Designing a nanobody against a bacterial cupin

The binder covers a patch of strands and adjoining loops on a bacterial cupin type-2 domain-containing protein. This surface mixes threonines and small nonpolar side chains with a tryptophan, an arginine and an aspartate.

Target sequence: MGRTGVAEDRHHSFAAASLEEVTAHGGARPILTRRVVGRTDSLNFIDLTVVPSGSDIGVHTHADDNEEIYVVVSGNATMRVDGRTIAVSPGDVVVNRPGGTHGLWNTGDEEVRLVVIEVPRGRAGRTVP

Starting nanobody (VHH): QVQLVETGGGLVQTGGSLRLSCKASGRTDDIIVMGWFRQAPGKERDFVAKIEVLHGDTTYADSVKGRFTISRDNASNMVYLLMNNLKPEDTAVYYCAALGLSQTGPSIYVLEAYWGQGTQVTVSS

Co-folded model of the target and the binder:
């Protein structure tokens, strides 16, 4: 029996990831991504994402049942977040709130690396009066 | 909806300098990159330099690094290309260019390129 069940457990890195090319949300040029953590009780997913020079993540609107977090690891990008255009740089964290709209463009020369985390909004049946 | 107008071209001797200017007007709020391209007779349009509007980062083609400087004046929507130590191979029509976000529908955005009409730079021996 190989160790296949252990390989995706606790430690992930851009250097070790097998990224796949995808067109994100109708973007003009593809990105590279890998889901390194799937659904858990507290997470919908964690993806490692590379946005090559000239590539983008198309503007899209999230459902009300999640929040999505971009952590910019390297490179510079421009984002559209709920109607505002902002610059993002390494070390920035951008939160797309439930029902929010965002997209990202890499118009620079260097790739952009993101950690993308989506968390569920556990609203069903849990109310605080 | 964005208009770009170049000025500053002309004839200059080898080793000389010129400064090109580009004024952006119209719907300029969503411009995210401005820059310069050039096209010599019989050749494709080549990248020269760009500046990211929000970041301020600059990028240069290898052939012009150390000789050309791009800069921007935020207050006036002006972009400049200072060209020093000019060479005959720099002879070309220089185009100002911009990339802007354009909304084409509900929550649908594309990057749209805008171009000026060009200004001639001729470097004589």
């Amino acid at each position: 029996m190989g160790r296949t069940g252990v390989a995706e457990d606790r430690h992930h890195s851009f250097a070790a990831a097998s990224l796949e090319e995808v067109t994100a949300h109708g973007g003009a040029r593809p990105i590279l991504t890998r889901r390194v953590v799937g659904r858990t009780d507290s997470l919908n997913f964690i993806d490692l994402t590379v946005v090559p020079s000239g590539s983008d993540i198309g503007v899209h609107t999230h459902a009300d049942d999640n929040e999505e977090i971009y952590v910019v690891v390297s490179g510079n990008a421009t984002m559209r977040v709920d109607g505002r255009t902002i610059a993002v740089s390494p070390g920035d964290v951008v939160v797309n709130r439930p029902g929010g709209t965002h997209g990202l463009w890499n118009t620079g020369d260097e790739e952009v690396r993101l950690v993308v985390i989506e968390v569920p909004r556990g609203r069903a049946g849990r109310t605080v009066p | 909806q964005v208009q770009l107008v170049e000025t500053g071209g002309g004839l200059v001797q080898t080793g000389g300098s010129l400064r090109l200017s580009c004024k952006a007007s119209g719907r300029t709020d969503d411009i995210i990159v401005m820059g310069w391209f050039r096209q010599a007779p019989g050749k494709e349009r080549d990248f020269v330099a760009k500046i990211e509007v929000l970041h301020g980062d600059t990028t240069y083609a290898d052939s012009v690094k150390g000789r050309f400087t791009i800069s921007r004046d935020n207050a006036s929507n002006m972009v400049y290309l200072l060209m020093n130590n000019l060479k005959p191979e720099d002879t070309a029509v220089y185009y100002c260019a911009a990339l802007g976000l354009s909304q084409t529908g509900p929550s649908i955005y594309v990057l749209e390129a805008y171009w000026g009409q060009g200004t001639q730079v001729t470097v004589s021996s």

Numbering is sequential along each chain, with no antibody scheme. Target residues are always identified as such; all others belong to the binder. Every structure and outcome here is computed, and none has been confirmed by experiment.

At the start, CDR1 pairs D30 with target R80 and rests I32 against target T78. In CDR2, L54 lies along target T85, I86 and A87, while K50 forms a salt bridge with target D109. CDR3 gathers L101, Y109 and L111 around target W105.

1. Q: Do T59K, Y109L and V110R make this a weaker binder? A: No, it is predicted to be stronger, and becomes the working design. In CDR2, K59 turns a hydrogen bond with target D109 into a salt bridge. In CDR3, L109 keeps the tyrosine's contacts with target V59, R80 and W105. Where valine had no stable contact, R110 hydrogen-bonds to the backbone of target G26 and leans on target A28. Added charge pairing and reach plausibly both help.

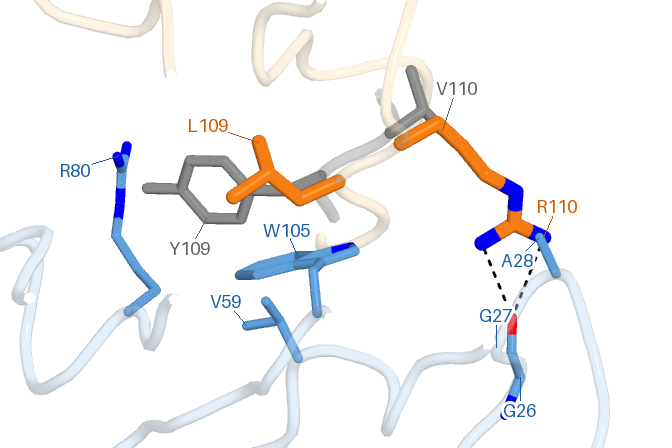
Y109L and V110R near target G26, A28, V59, R80 and W105, with old side chains gray, new ones orange and target residues blue. These views use one predicted model apiece and draw its polar contacts as dashes; some don't hold up in repeat predictions, and the text doesn't count them.

2. Q: Would L54A with L101F be a step backward? A: Yes, predicted binding worsens greatly. L54 lay along target T85 to A87 and L101 against target W105, but the mutant cannot be placed reliably. Alanine may cover too little of the strand, or phenylalanine may crowd the tryptophan.

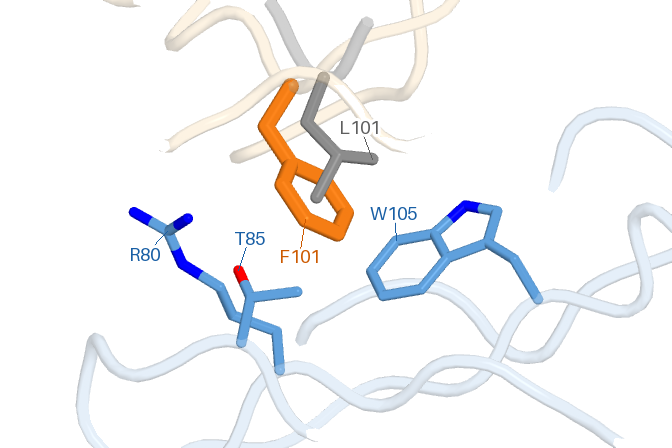
L101F beside target R80, T85 and W105.

3. Q: Could L99V, L109F and L111N give a tighter hold? A: No, the modelled hold is far looser. In CDR3, L99 grazed target T107, while L109 and L111 both pressed on target W105. No dependable arrangement remains, perhaps because polar asparagine and a rigid phenyl ring fit the tryptophan less well than leucines do.

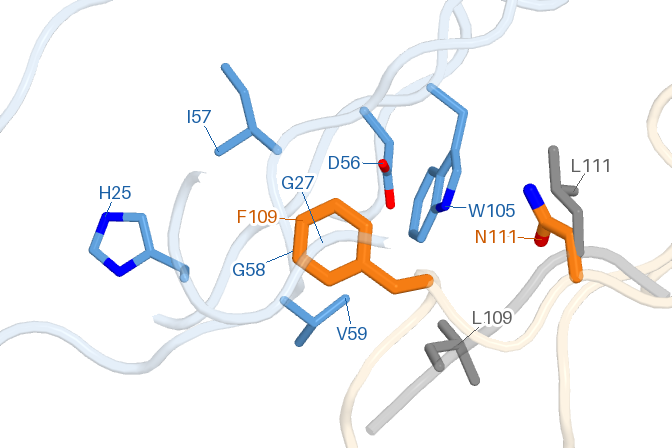
L109F and L111N, overlaid on the earlier pose, near target D56, V59 and W105.

4. Q: How do L54W, D57S and L99P affect recognition of the target? A: Predicted recognition suffers badly. Previously L54 covered target T85 to A87, D57 hydrogen-bonded to target N76 and L99 brushed target T107; now the binder's position is uncertain. Tryptophan may be too bulky for the strand, and proline could distort the base of CDR3.

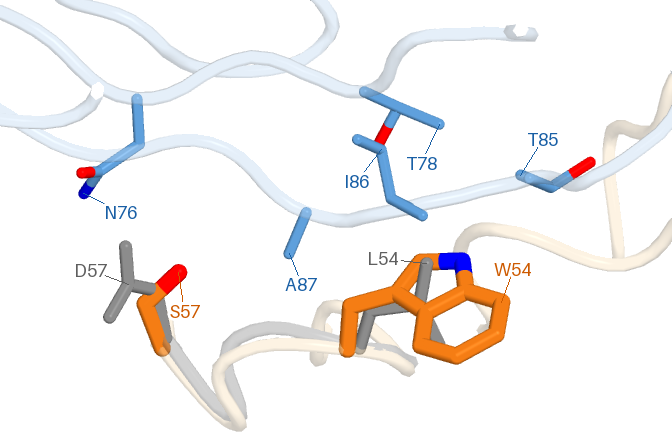
L54W and D57S, overlaid on the earlier pose, near target N76, T85, I86 and A87.

5. Q: Is binding weaker with L54V, L109A and R110Q? A: Yes, much weaker in the prediction. The original residues reached target T85 to A87, target W105 and target G26 respectively, and the mutant finds no convincing fit. All three side chains shrink, which probably thins several parts of the interface at once.

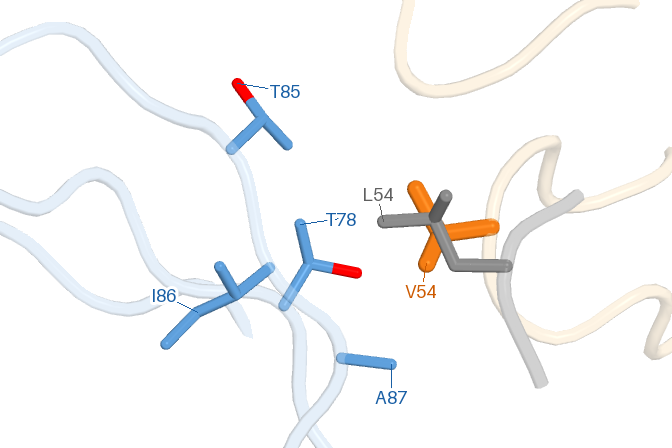
L54V beside target T78, T85, I86 and A87.

6. Q: Would K50H with L54Y set the binder back? A: Yes, computed binding worsens. H50 loses the lysine's salt bridge to target D109 and its hydrogen bond to the backbone of target T107, probably because histidine is shorter and mostly uncharged. Y54 retains target T85 and A87 but not I86, and L109 slips off target R80.

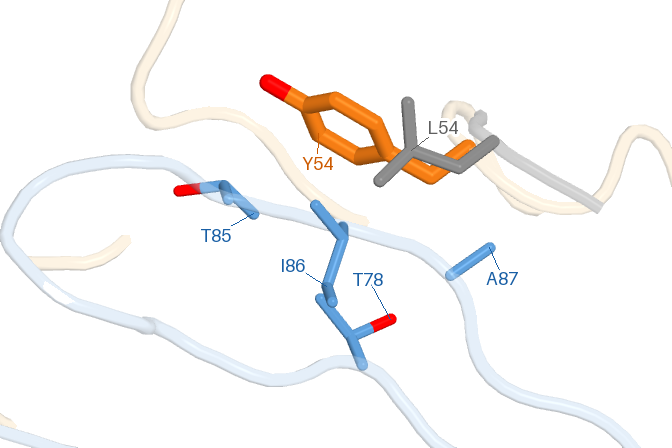
L54Y beside target T78, T85, I86 and A87.

7. Q: Could D57N and S102V tighten the hold? A: Yes, a tighter hold is predicted, and both join the working design. N57 only skims target N76, to which D57 hydrogen-bonded, and position 102 in CDR3 has no lasting contact before or after. Elsewhere, E52 gains a hydrogen bond to the backbone of target G108. That may help, but the contacts offer no clear explanation.

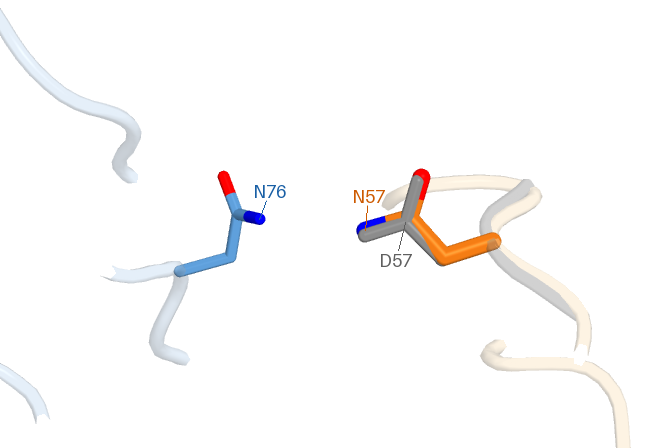
D57N beside target N76.

8. Q: What do H55N and S107G do to recognition? A: Predicted recognition looks essentially the same, so neither is kept. H55 touched target N76, A77, A87 and V88, with a hydrogen bond to the backbone of target A77, whereas N55 merely grazes target N76 and A87. Position 107 brushes target V59 either way. The histidine's contacts may be worth less than they appear.

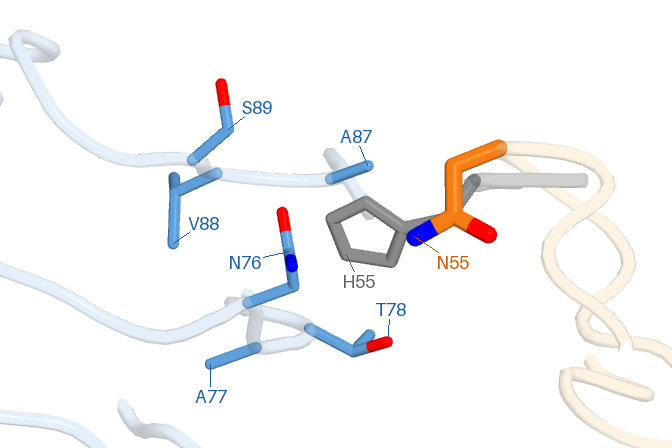
H55N near target N76, A77, A87 and V88.

9. Q: Do E52N, H55N and G100A weaken the binder? A: No, it is modelled as stronger, and all three carry forward. N52 gives up hydrogen bonds to target T107 and G108, N55 rests on target A87, and position 100 still makes no steady contact. Target T107 loses its contacts with V33 and K50 but gains L111. Removing a negative charge near target D109 might help, although the contacts alone do not explain the gain.

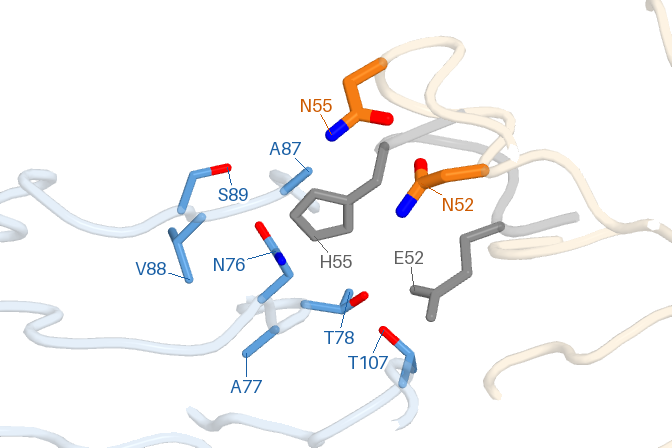
H55N and E52N near target N76, A77, A87 and T107.

10. Q: Would N52L with K59T be a step backward? A: Yes, predicted binding falls sharply. T59 loses the salt bridge to target D109, and L111 leaves target T107. Where N52 skimmed target A87, L52 lightly touches target T78, A87 and T107, which seems poor compensation for a lost charge pair.

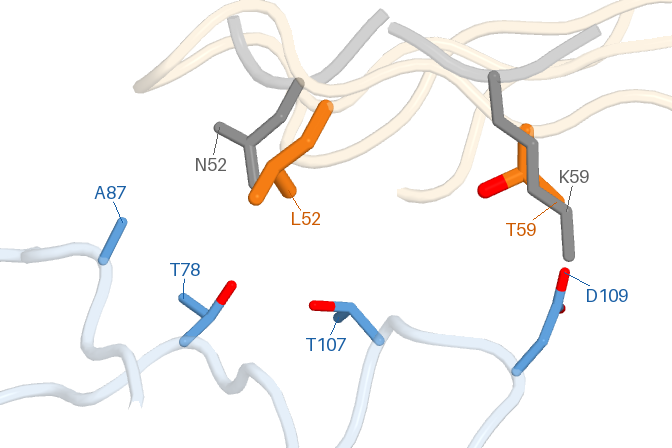
K59T and N52L near target T78, A87, T107 and D109.

11. Q: Might L54V, L99Y and R110G give a firmer grip? A: No, the computed grip is far looser. L54 sat on target I86 and A87, L99 on target T107, and R110 on target G26 and A28; the mutant has no trustworthy placement. Valine and glycine may fall short of their partners, while tyrosine may overfill its space.

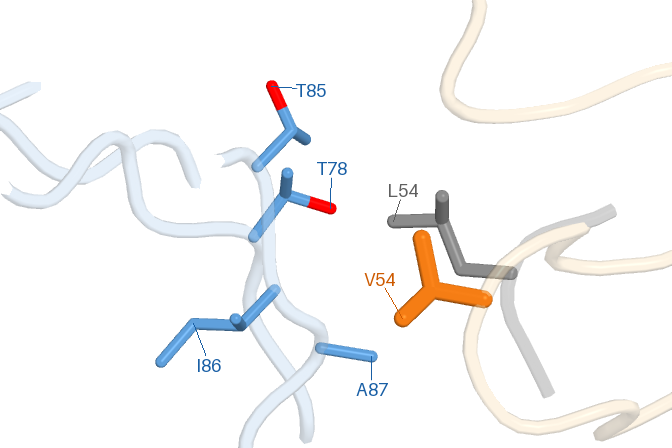
L54V near target T78, T85, I86 and A87.

12. Q: How does recognition respond to K59T, L109Y and A113M? A: It is predicted to suffer greatly. Y109 meets target V59 and W105 just as leucine did, and position 113 in CDR3 has no stable contact in either form. T59 no longer engages target D109, making the missing salt bridge the likeliest cause.

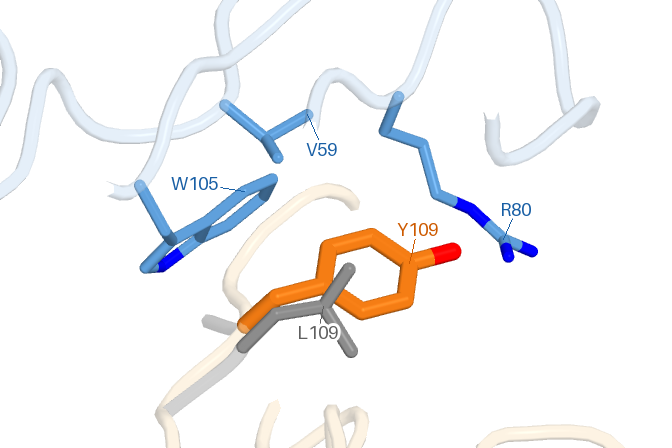
L109Y beside target V59, R80 and W105.

13. Q: Do K50S, S107N and L109V make a weaker binder? A: Yes, weaker binding is expected. N107 still only grazes target V59, and V109 keeps target V59 and W105, even adding a backbone hydrogen bond to the latter. Short, neutral S50 loses the salt bridge to target D109, which probably outweighs that addition.

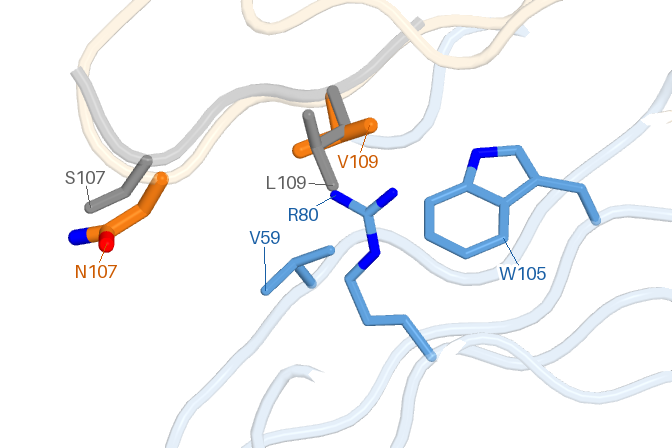
L109V and S107N near target V59, R80 and W105.

14. Q: Would L54P, S107D and R110E be a setback? A: Yes, a large one for predicted binding. The old residues touched target I86 and A87, skimmed target V59 and bonded to target G26, respectively; no reliable complex emerges now. Proline may bend CDR2, and glutamate cannot donate a side-chain hydrogen bond as arginine does.

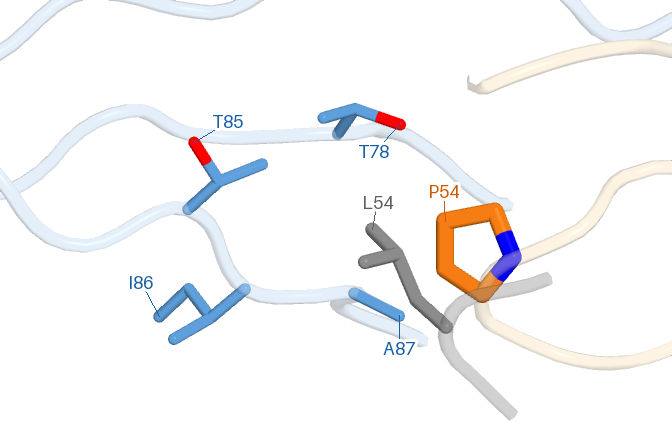
L54P beside target T78, T85, I86 and A87.

15. Q: Could N55Y, L109W and L111R strengthen the hold? A: No, the modelled hold loosens drastically. N55 rested on target A87 and both leucines on target W105, but the mutant's position cannot be settled. Three larger side chains may crowd the interface, and R111 puts a charge where a nonpolar group sat.

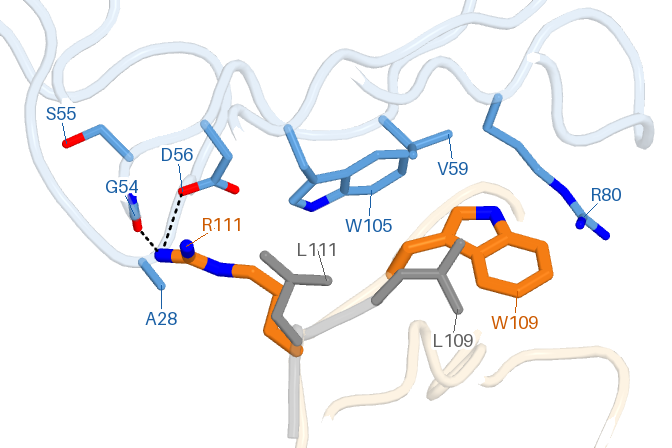
L111R and L109W near target D56, V59, R80 and W105.

16. Q: What is the effect of L54W, L109Y and R110G on recognition? A: Computed recognition suffers severely. The old contacts with target I86, A87, W105 and G26 give way to an uncertain arrangement. Tyrosine at 109 has fitted before, so suspicion falls more on the bulk at 54 and the missing arginine.

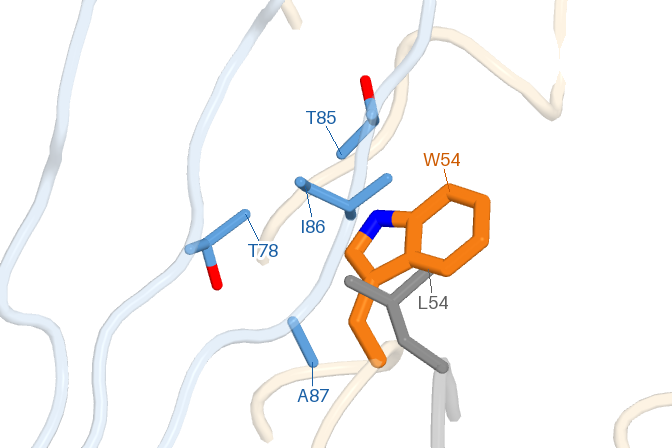
L54W beside target T78, T85, I86 and A87.

17. Q: Is the binder weaker with M34L, S107G and E112R? A: No, it is predicted to be stronger, and becomes the working design. Positions 34 in CDR1 and 112 in CDR3 have no steady target contact before or after, and G107 brushes target V59 as serine did. The contacts do not explain this result; altered loop shape or overall charge might contribute.

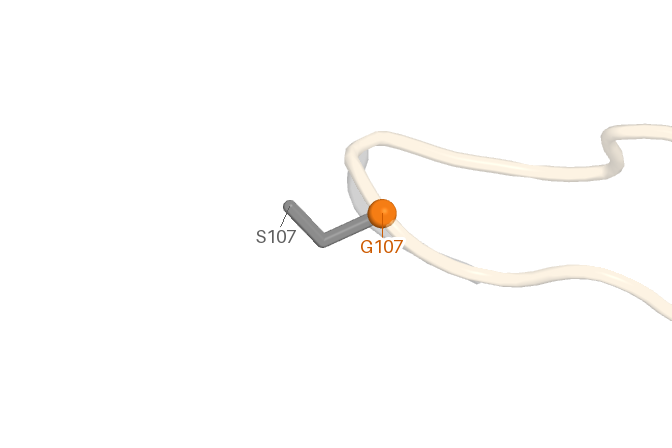
S107G, with no target residue close enough to be drawn.

18. Q: Would K59T with R110G be a step backward? A: Yes, predicted binding worsens greatly. T59 keeps only a faint touch on target D109 in place of the salt bridge. G110 loses target G26 and A28 and just skims target W105. Both long, positive side chains are gone, and their shares of the loss cannot be separated.

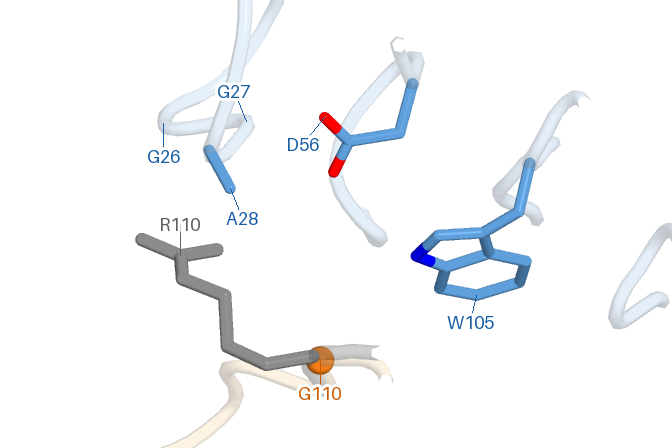
R110G near target G26, G27, A28, D56 and W105.

The best design overall is mutant 17, predicted to bind far better than the start, with a confidently modelled interface. It carries M34L, E52N, H55N, D57N, T59K, G100A, S102V, S107G, Y109L, V110R and E112R.

Final sequence: QVQLVETGGGLVQTGGSLRLSCKASGRTDDIIVLGWFRQAPGKERDFVAKINVLNGNTKYADSVKGRFTISRDNASNMVYLLMNNLKPEDTAVYYCAALALVQTGPGILRLRAYWGQGTQVTVSS

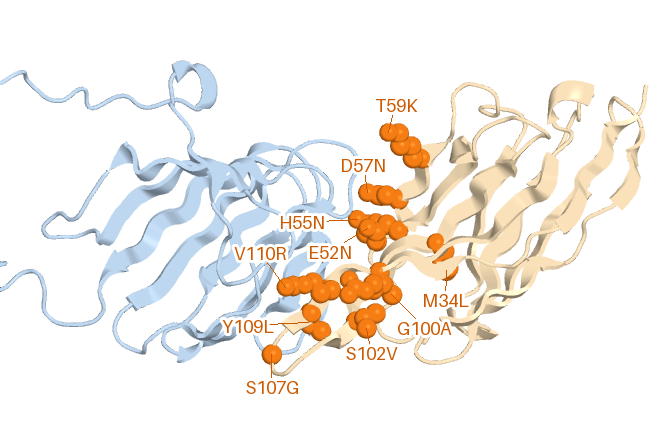
The whole final complex, with the target pale blue, the binder pale orange and side chains that differ from the start as orange spheres.

What does this target want from a binder? Because replacements always come in groups, each preference is an inference. The predictions favor lysines at both 50 and 59 to pair with target D109, and arginine at 110 to reach the target loop at G26 and A28. They also favor medium-sized nonpolar side chains: L54 along target T85 to A87, L99 on target T107, and L101, L109 and L111 around target W105. N55 suffices against target A87. D30 pairs with target R80 and I32 covers target T78 and T107, though no alternatives to these two are tested.

The predictions disfavor mutants that replace either lysine or R110 with a shorter, neutral or acidic residue. They also argue against shrinking or enlarging L54, crowding target W105 with aromatic rings, putting a polar or charged residue at 111, and introducing proline at 54 or 99.